# Mutating an antibody Fv against a ketosteroid isomerase homolog

The starting design is an antibody Fv whose loops lie across helices and strands of its target, a ketosteroid isomerase homolog.

Target: MTDGPELDPVSVAVRFNECINRRDPDAMSDLMSEDHCFVDTEGAVISGRQPCLDAWRVFFASFPDYRNHFASIIVRGGVATAVGHSVCSEPSLAGPALWTAVVRQNKVAEWRVYADTPEARTRLAIRQD

Starting design: VH: QVQLVQSGAEVKKPGASVKVSCKASGYDLKVYFMHWVRQAPGQGLEWMGRILLDSDLIKYAPRLQDRVTMTRDTSTSTVYMELSSLRSEDTAVYYCARTKFFFGGIAYWGQGTTVTVSS VL: DVVMTQSPLSLPVTLGQPASISCKSSQSLLLFLGNSALNWFQQRPGQSPRRLIYEASSRASGVPDRFSGSGSGTDFTLKISRVEAEDVGVYYCMQDRNSPYTFGQGTRLEIK

Modelled complex:
């Protein structure tokens, strides 16, 4: 029996983001389902927990000042949706962003990042004010 | 803007190896996937594998994994694809293709390198 | 491996008329949020491929709005609302849901 108490998807998504901000891929692995996938702002997919972790290790080594800041986060049906921004000395990695985390059985099954555009906000049912 | 420039055409005999280079220039985000895709004459596209830069983290297509090697030169922003034990069926245009962003989908393609395998 | 099957393989079209290309996958390409990991590429004669559509229906940057993608799961369509001379070439679907990534056989579009 590997299930602990069920956590709300916001708590899981926030913990996952804290691991990103600490550059802690081992803790991230504990929060990923085996079939975990990452989806980027252009819908490209990396499938599998280990391939995603391998990519994160390289990313953390390359951009040690990268941070995500959530301004708000809501949940519907096992999906956490966050609005915020990233900071990084690399300008192409900084600025407004949106995220979704699909949470199942206290694990992130999908982590997705979006450019914060009117189209993305409409897709995610986020008020633009 | 990212540009990918590949090495020139090659003619090889069966059983030989070929090493194709792909150099990225322009915008310098250094963490991205470089993919290799080939196209035999009159045929469609076949994915050969990818390498995550700047690392040696590689995924090969299973049908080619025993014969393909991907490497990088960190000092020149260059990726290499080597295919060994060449057969006439390996005659193709070989493309490098890279992602726009860290995890991204294929966005930029090299001009292609023609490899001809004939006896 | 996920098998991608395109139809038709040859598509003669009158200039200014619509065109439609089908792509079917042997396995679902759905992500957990219900989006599909399906891409469309265009290869003009003598040129490298370029991406037209990602995630089944999203146009890549710089792609004219006469190109549209639709479909989900296993069945996908690329449409060109009014074919122009520059649209001549071969069109490929590709899935990036599962490794190895795989392409359809291609559809050759020609002006008749």
């Amino acid at each position: 029996m590997t299930d602990g108490p069920e956590l709300d998807p916001v708590s899981v998504a926030v913990r996952f983001n804290e691991c990103i901000n600490r550059r802690d891929p081992d803790a991230m692995s504990d929060l990923m389902s085996e079939d975990h996938c990452f989806v980027d702002t252009e819908g490209a997919v990396i499938s599998g927990r280990q391939p995603c972790l391998d990519a994160w290790r390289v990313f953390f080594a390359s951009f040690p000042d990268y941070r995500n800041h959530f301004a708000s986060i809501i949940v519907r049906g096992g999906v956490a949706t966050a609005v915020g921004h990233s900071v990084c000395s690399e300008p192409s990695l900084a600025g407004p962003a949106l995220w979704t985390a699909v949470v199942r059985q206290n694990k992130v099954a999908e982590w997705r990042v979006y450019a914060d555009t009117p189209e993305a906000r409409t897709r995610l049912a986020i008020r633009q004010d | 803007q990212v540009q990918l420039v590949q090495s020139g055409a090659e003619v090889k005999k069966p059983g030989a190896s070929v090493k194709v280079s792909c150099k990225a220039s322009g915008y310098d985000l250094k963490v991205y996937f470089m993919h290799w895709v080939r196209q035999a004459p009159g045929q469609g596209l076949e994915w050969m594998g990818r390498i995550l830069l700047d690392s040696d983290l590689i995924k090969y297509a299973p049908r080619l994994q025993d014969r393909v090697t991907m490497t990088r030169d960190t000092s020149t922003s260059t990726v290499y694809m080597e295919l060994s034990s060449l057969r006439s069926e390996d005659t193709a245009v070989y493309y490098c293709a890279r992602t726009k962003f860290f995890f991204g989908g294929i966005a930029y393609w090299g001009q292609g390198t023609t490899v001809t395998v004939s006896s | 491996d996920v098998v991608m099957t395109q139809s038709p393989l040859s598509l003669p079209v009158t200039l200014g008329q619509p065109a439609s290309i089908s792509c079917k996958s042997s396995q679902s390409l759905l992500l957990f949020l219900g989006n599909s990991a399906l891409n469309w590429f265009q290869q003009r004669p003598g040129q490298s491929p370029r991406r037209l559509i990602y995630e089944a229906s999203s146009r890549a940057s710089g792609v004219p709005d006469r190109f549209s993608g639709s479909g989900s799961g296993t069945d996908f369509t690329l449409k060109i609302s009014r074919v122009e001379a520059e649209d001549v070439g071969v069109y490929y679907c590709m899935q990036d849901r599962n490794s190895p990534y795989t392409f359809g056989q291609g559809t050759r579009l020609e002006i008749k």

Numbering runs sequentially along each chain rather than following an antibody scheme. Binder residues are marked VH or VL, and unmarked residues belong to the target.

VH sets hydrophobic side chains against I46 and the patch formed by A55, V58, F59 and F63. VL L31, VL F32 and VL L33 cover the strands around V39, V45 and V102, while salt bridges reach E42, R112 and R123. All structures and effects here are computed by modelling the interface, not measured.

## Mutant 1

VL D96 only grazes G43, A44 and V45. Does VL D96->N leave predicted affinity intact?

Prediction: No, modelled affinity actually increases, and the mutation is kept. VL N96 hydrogen-bonds to the G43 backbone, and the VL L33 backbone gains a bond to E110. The likely advantage is that an amide can donate a hydrogen bond to a backbone carbonyl, which a carboxylate cannot.

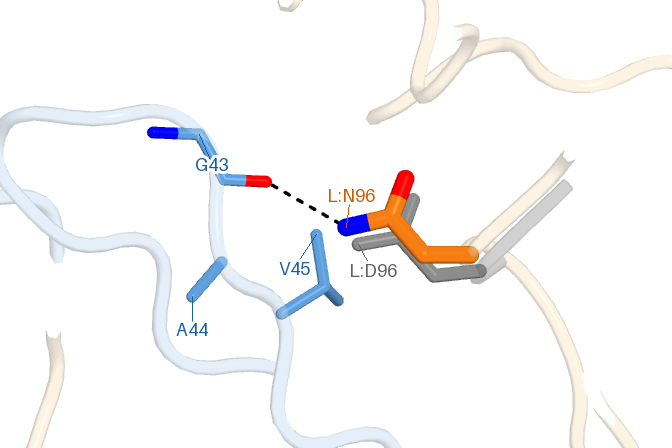
VL D96->N beside G43, A44 and V45, with the old side chain gray, the new one orange and target residues blue. In every panel, a dashed line is a polar contact in that particular model; some don't hold up in repeat predictions, and the text doesn't count them.

## Mutant 2

VH L57 rests on D54, VH F103 on F38, D40, I46 and W56, and VL L31 on V39 and V45. How would VH L57->F + VH F103->Y + VL L31->F change modelled engagement?

Prediction: Computed engagement weakens greatly, so the set is dropped. VH F57 shifts to I46 and P51, VH Y103 lies against D40 and T41, and VL F31 keeps both valines. Lost hydrophobic packing at VH 103 is a plausible cause, though it is not isolated.

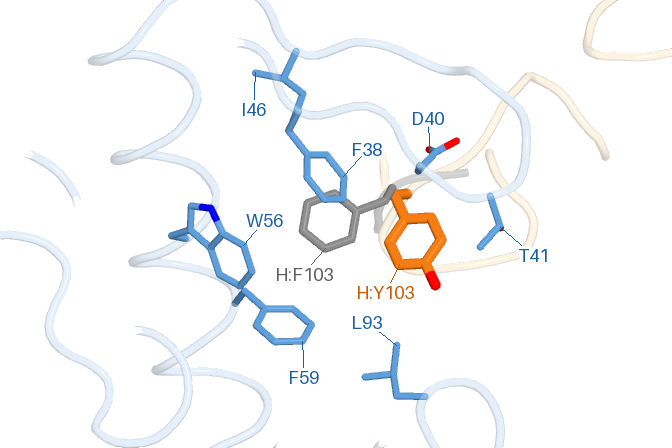
VH F103->Y with F38, D40, T41, I46 and W56.

## Mutant 3

VH D28 has no stable contact, VL N35 brushes R112 and R123, and VL N96 bonds to G43. How does VH D28->T + VL N35->D + VL N96->S change predicted affinity?

Prediction: It is expected to fall sharply, and nothing is kept. VH T28 grazes E90 and VL D35 forms salt bridges with both arginines, but VL S96 loses the G43 bond. Serine may be too short to make it.

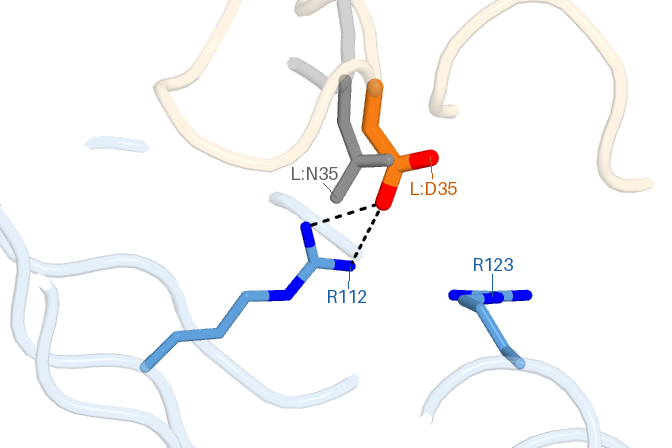
VL N35->D with R112 and R123.

## Mutant 4

VL F32 sits among D35, C37, V102, R104, A109 and E110. In modelled binding, is VL F32->R an improvement or a regression over the best design so far?

Prediction: A large computed regression, so it is discarded. VL R32 forms a salt bridge with D35 but comes close to the positive R104. Hydrogen bonds from VL L33, VL N96 and VL Y101 disappear, suggesting that repulsion unsettles the wider VL interface.

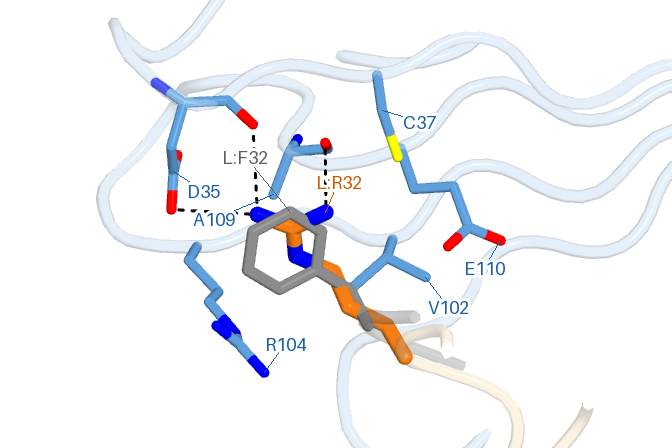
VL F32->R with D35, V102, R104 and E110.

## Mutant 5

The VH G104 backbone bonds to D40, and VL L31 covers V39 and V45. Does VH G104->H + VL L31->K reduce the predicted hold on the target?

Prediction: Yes, the modelled hold is much reduced, and the pair is dropped. No reliable placement of the binder emerges, so contacts cannot explain the result. Crowding at the glycine position or a charge against the valines could be responsible.

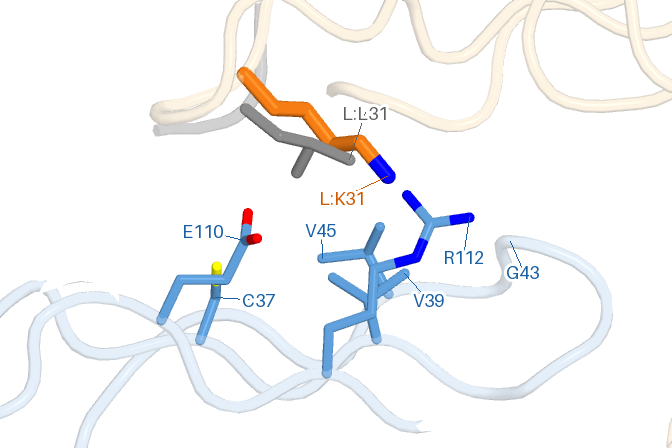
VL L31->K with V39, V45, E110 and R112.

## Mutant 6

VL F32 occupies the site around C37, V102 and R104, while VL S58 has no lasting contact. Is VL F32->P + VL S58->I predicted to bind more tightly or more loosely than the best design so far?

Prediction: Tighter binding is expected, and both mutations carry forward. VL P32 retains C37, V102, A109 and E110, and its backbone bonds to R104. VL I58 skims R112 and R123, and VL Y54 gains contacts with T41 and G43. Proline may steady the loop while preserving nonpolar contact, but the two effects cannot be separated.

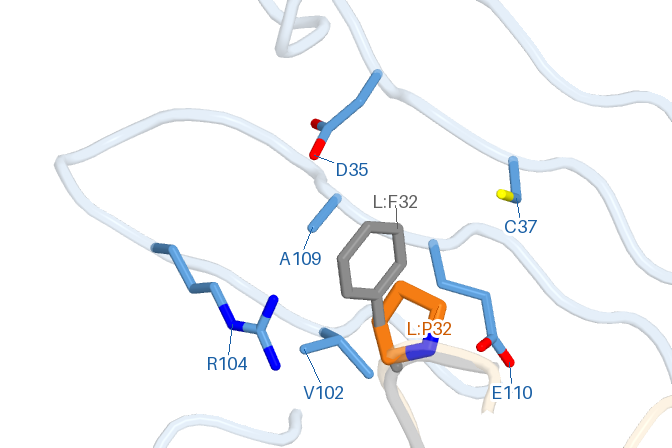
VL F32->P with C37, V102, R104, A109 and E110.

## Mutant 7

VH F102 touches F59, VL L31 meets V39 and V45, and VL R97 bonds to S47 through both backbone and side chain. Does VH F102->I + VL L31->M + VL R97->G leave predicted affinity intact?

Prediction: No, computed affinity drops steeply, and the set is rejected. The modelled complex is too uncertain to reveal why. Glycine necessarily gives up the side-chain bond to S47, which may contribute.

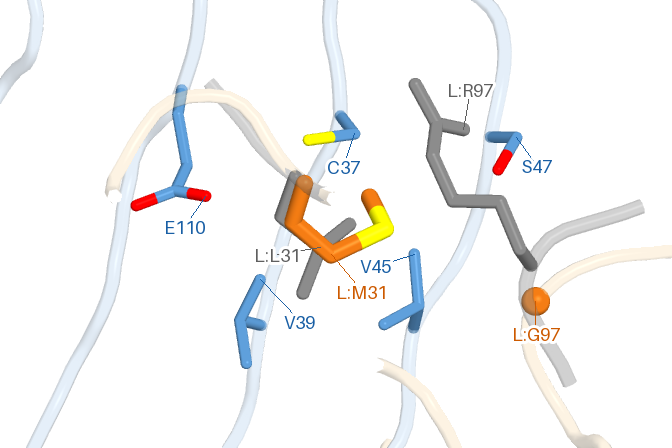
VL L31->M + VL R97->G with V39, V45 and S47.

## Mutant 8

VH Y27 hydrogen-bonds to E90, and VL L33 lies against V79 and V102 with its backbone bonded to E110. How would VH Y27->H + VL L33->T change modelled engagement?

Prediction: Computed engagement weakens, and neither mutation stays. VH H27 loses E90, while VL T33 adds a bond to E110 but leaves V79. The extra polar contact apparently fails to repay these losses.

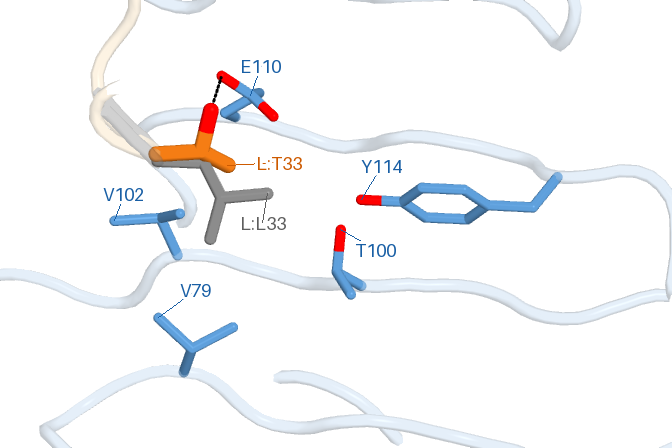
VL L33->T with V79, V102 and E110.

## Mutant 9

VH T99 and VH F101 make no consistent contact, and VL I58 only skims R112 and R123. How does VH T99->G + VH F101->M + VL I58->D change predicted affinity?

Prediction: It is expected to rise, and all three are kept. VL D58 forms a salt bridge with R123, VH G99 and VH M101 lightly touch the region around E42, and VH F102 gains V58 and F63. Charge pairing, a resettled VH loop or both could account for the gain.

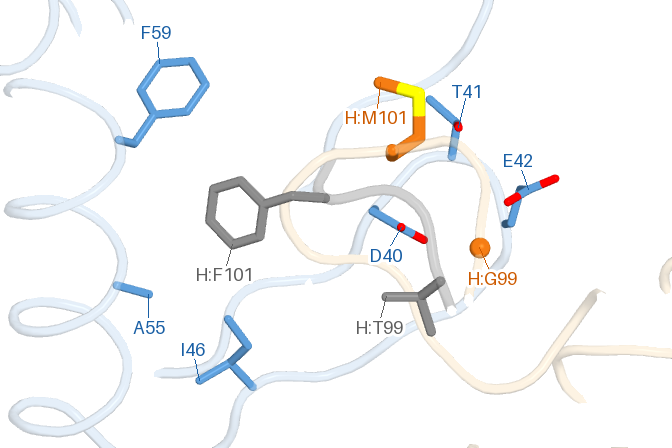
VH T99->G + VH F101->M with D40, T41 and E42.

## Mutant 10

VL P32 nestles against C37, V102, A109 and E110, and VL N35 leans on R112. In modelled binding, is VL P32->Y + VL N35->E an improvement or a regression?

Prediction: A computed regression, so the best design so far stands. VL Y32 bonds to D35 and VL E35 pairs with R112 and R123, yet the backbone bonds from VL 32 to R104 and from VL L33 to E110 vanish. The fit of this loop may matter more than extra charge pairs.

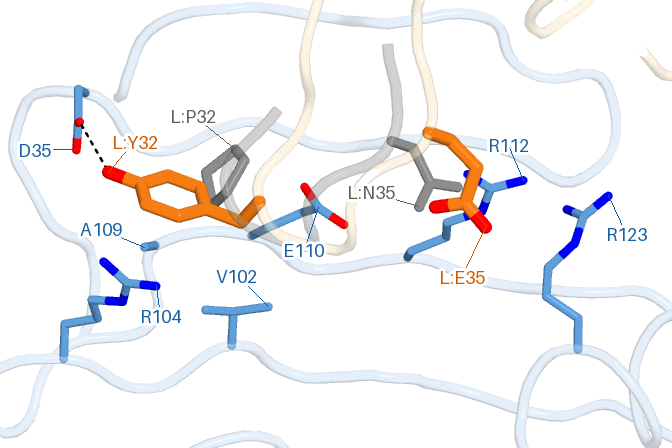
VL P32->Y + VL N35->E with D35, R104, E110, R112 and R123.

## Mutant 11

VH L29 contacts F63, E90 and L93. Does VH L29->S reduce the predicted hold?

Prediction: No, the modelled hold is about the same, and the mutation is not adopted. VH S29 loses steady contact, but VH V31 picks up V58 and F63, and VH F102 shifts to L93. These neighbours seem able to compensate.

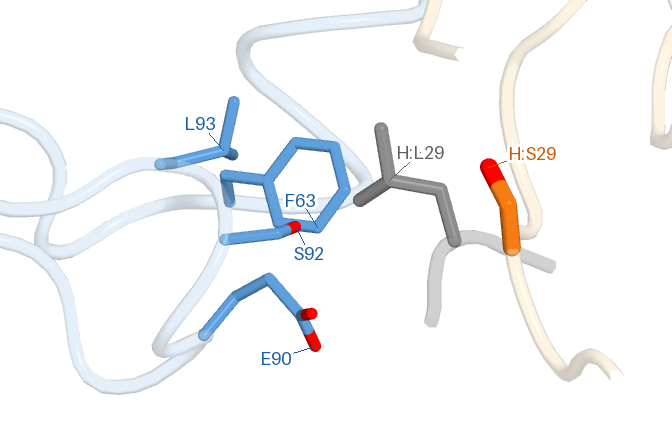
VH L29->S with F63, E90, S92 and L93.

## Mutant 12

VH D28 touches S92, VH F102 spans V58, F59 and F63, and VL N35 meets R112. Is VH D28->T + VH F102->A + VL N35->D predicted to be a tighter or a looser binder?

Prediction: Neither; computed affinity roughly matches the best design so far, which stays. VH T28 bonds to E90, VL D35 pairs with R112 and R123, and VH A102 keeps only F59. Mutant 3 shares two of these mutations, which casts suspicion on its VL N96->S, although the backgrounds differ.

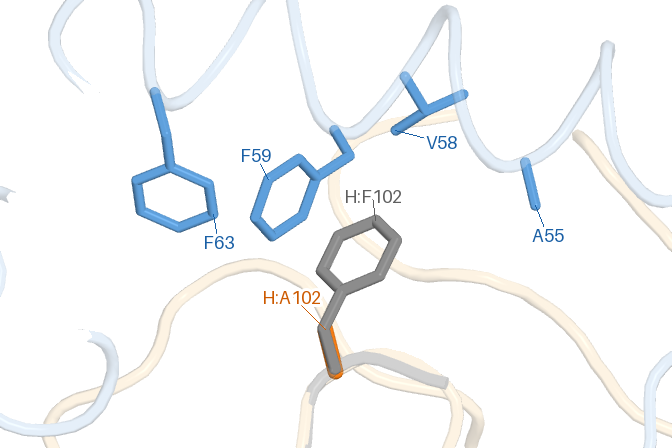
VH F102->A with A55, V58, F59 and F63.

## Mutant 13

VH F102 still covers V58, F59 and F63. Does VH F102->P alone leave predicted affinity intact?

Prediction: Yes, modelled affinity is essentially intact, though the mutation is not carried forward. VH P102 touches F59 and L93 while VH V31 takes over V58 and F63, which probably makes the aromatic ring dispensable.

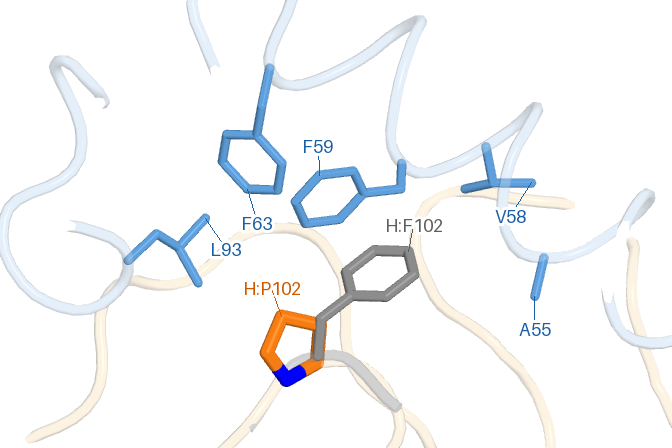
VH F102->P with V58, F59, F63 and L93.

## Mutant 14

VL L31 rests on V39 and V45. How would VL L31->H change modelled engagement?

Prediction: Computed engagement weakens greatly, so leucine stays. VL H31 leaves the valines for G43 and R112, and some VH packing is lost too. The polar ring probably suits this nonpolar patch poorly. Shape may also count, since the mutants with phenylalanine, lysine or methionine here all fare far worse, albeit alongside other mutations.

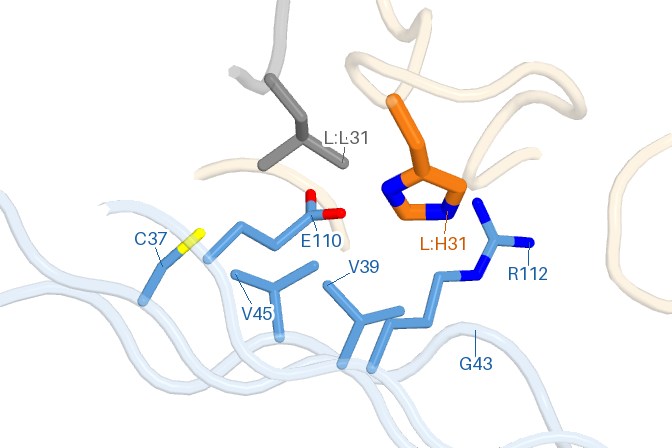
VL L31->H with V39, G43, V45 and R112.

## What the target wants

Mutant 9 is the best overall, with a confidently modelled interface and far better predicted binding than the start. It carries VH T99->G + VH F101->M + VL F32->P + VL S58->D + VL D96->N.

Final design: VH: QVQLVQSGAEVKKPGASVKVSCKASGYDLKVYFMHWVRQAPGQGLEWMGRILLDSDLIKYAPRLQDRVTMTRDTSTSTVYMELSSLRSEDTAVYYCARGKMFFGGIAYWGQGTTVTVSS VL: DVVMTQSPLSLPVTLGQPASISCKSSQSLLLPLGNSALNWFQQRPGQSPRRLIYEASDRASGVPDRFSGSGSGTDFTLKISRVEAEDVGVYYCMQNRNSPYTFGQGTRLEIK

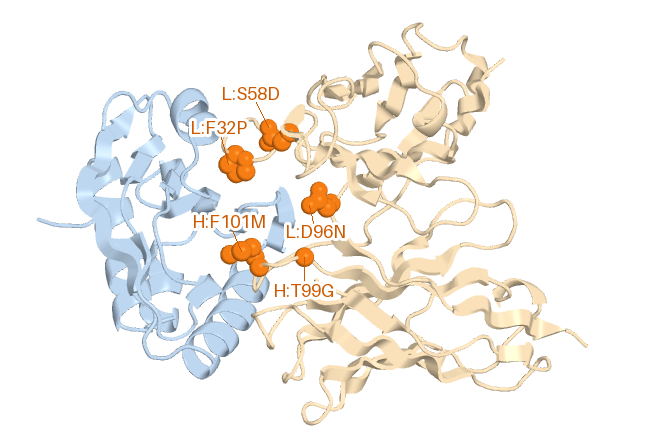
The whole final complex, with the target pale blue, the binder pale orange and side chains that differ from the start as orange spheres.

The predictions favor a close VL fit along the target's strands: leucine at VL 31 on V39 and V45, and asparagine at VL 96 bonded to G43. With support only from combined mutations, they also favor proline at VL 32, leucine at VL 33, aspartate at VL 58 facing R123, arginine at VL 97 on S47, glycine at VH 99, methionine at VH 101, and phenylalanine at VH 103 against F38 and I46.

VH 29 and VH 102 each tolerate smaller side chains. The predictions argue against replacing VL L31, placing a positive charge beside R104, or counting on salt bridges from VL 35, which appear in no improved mutant.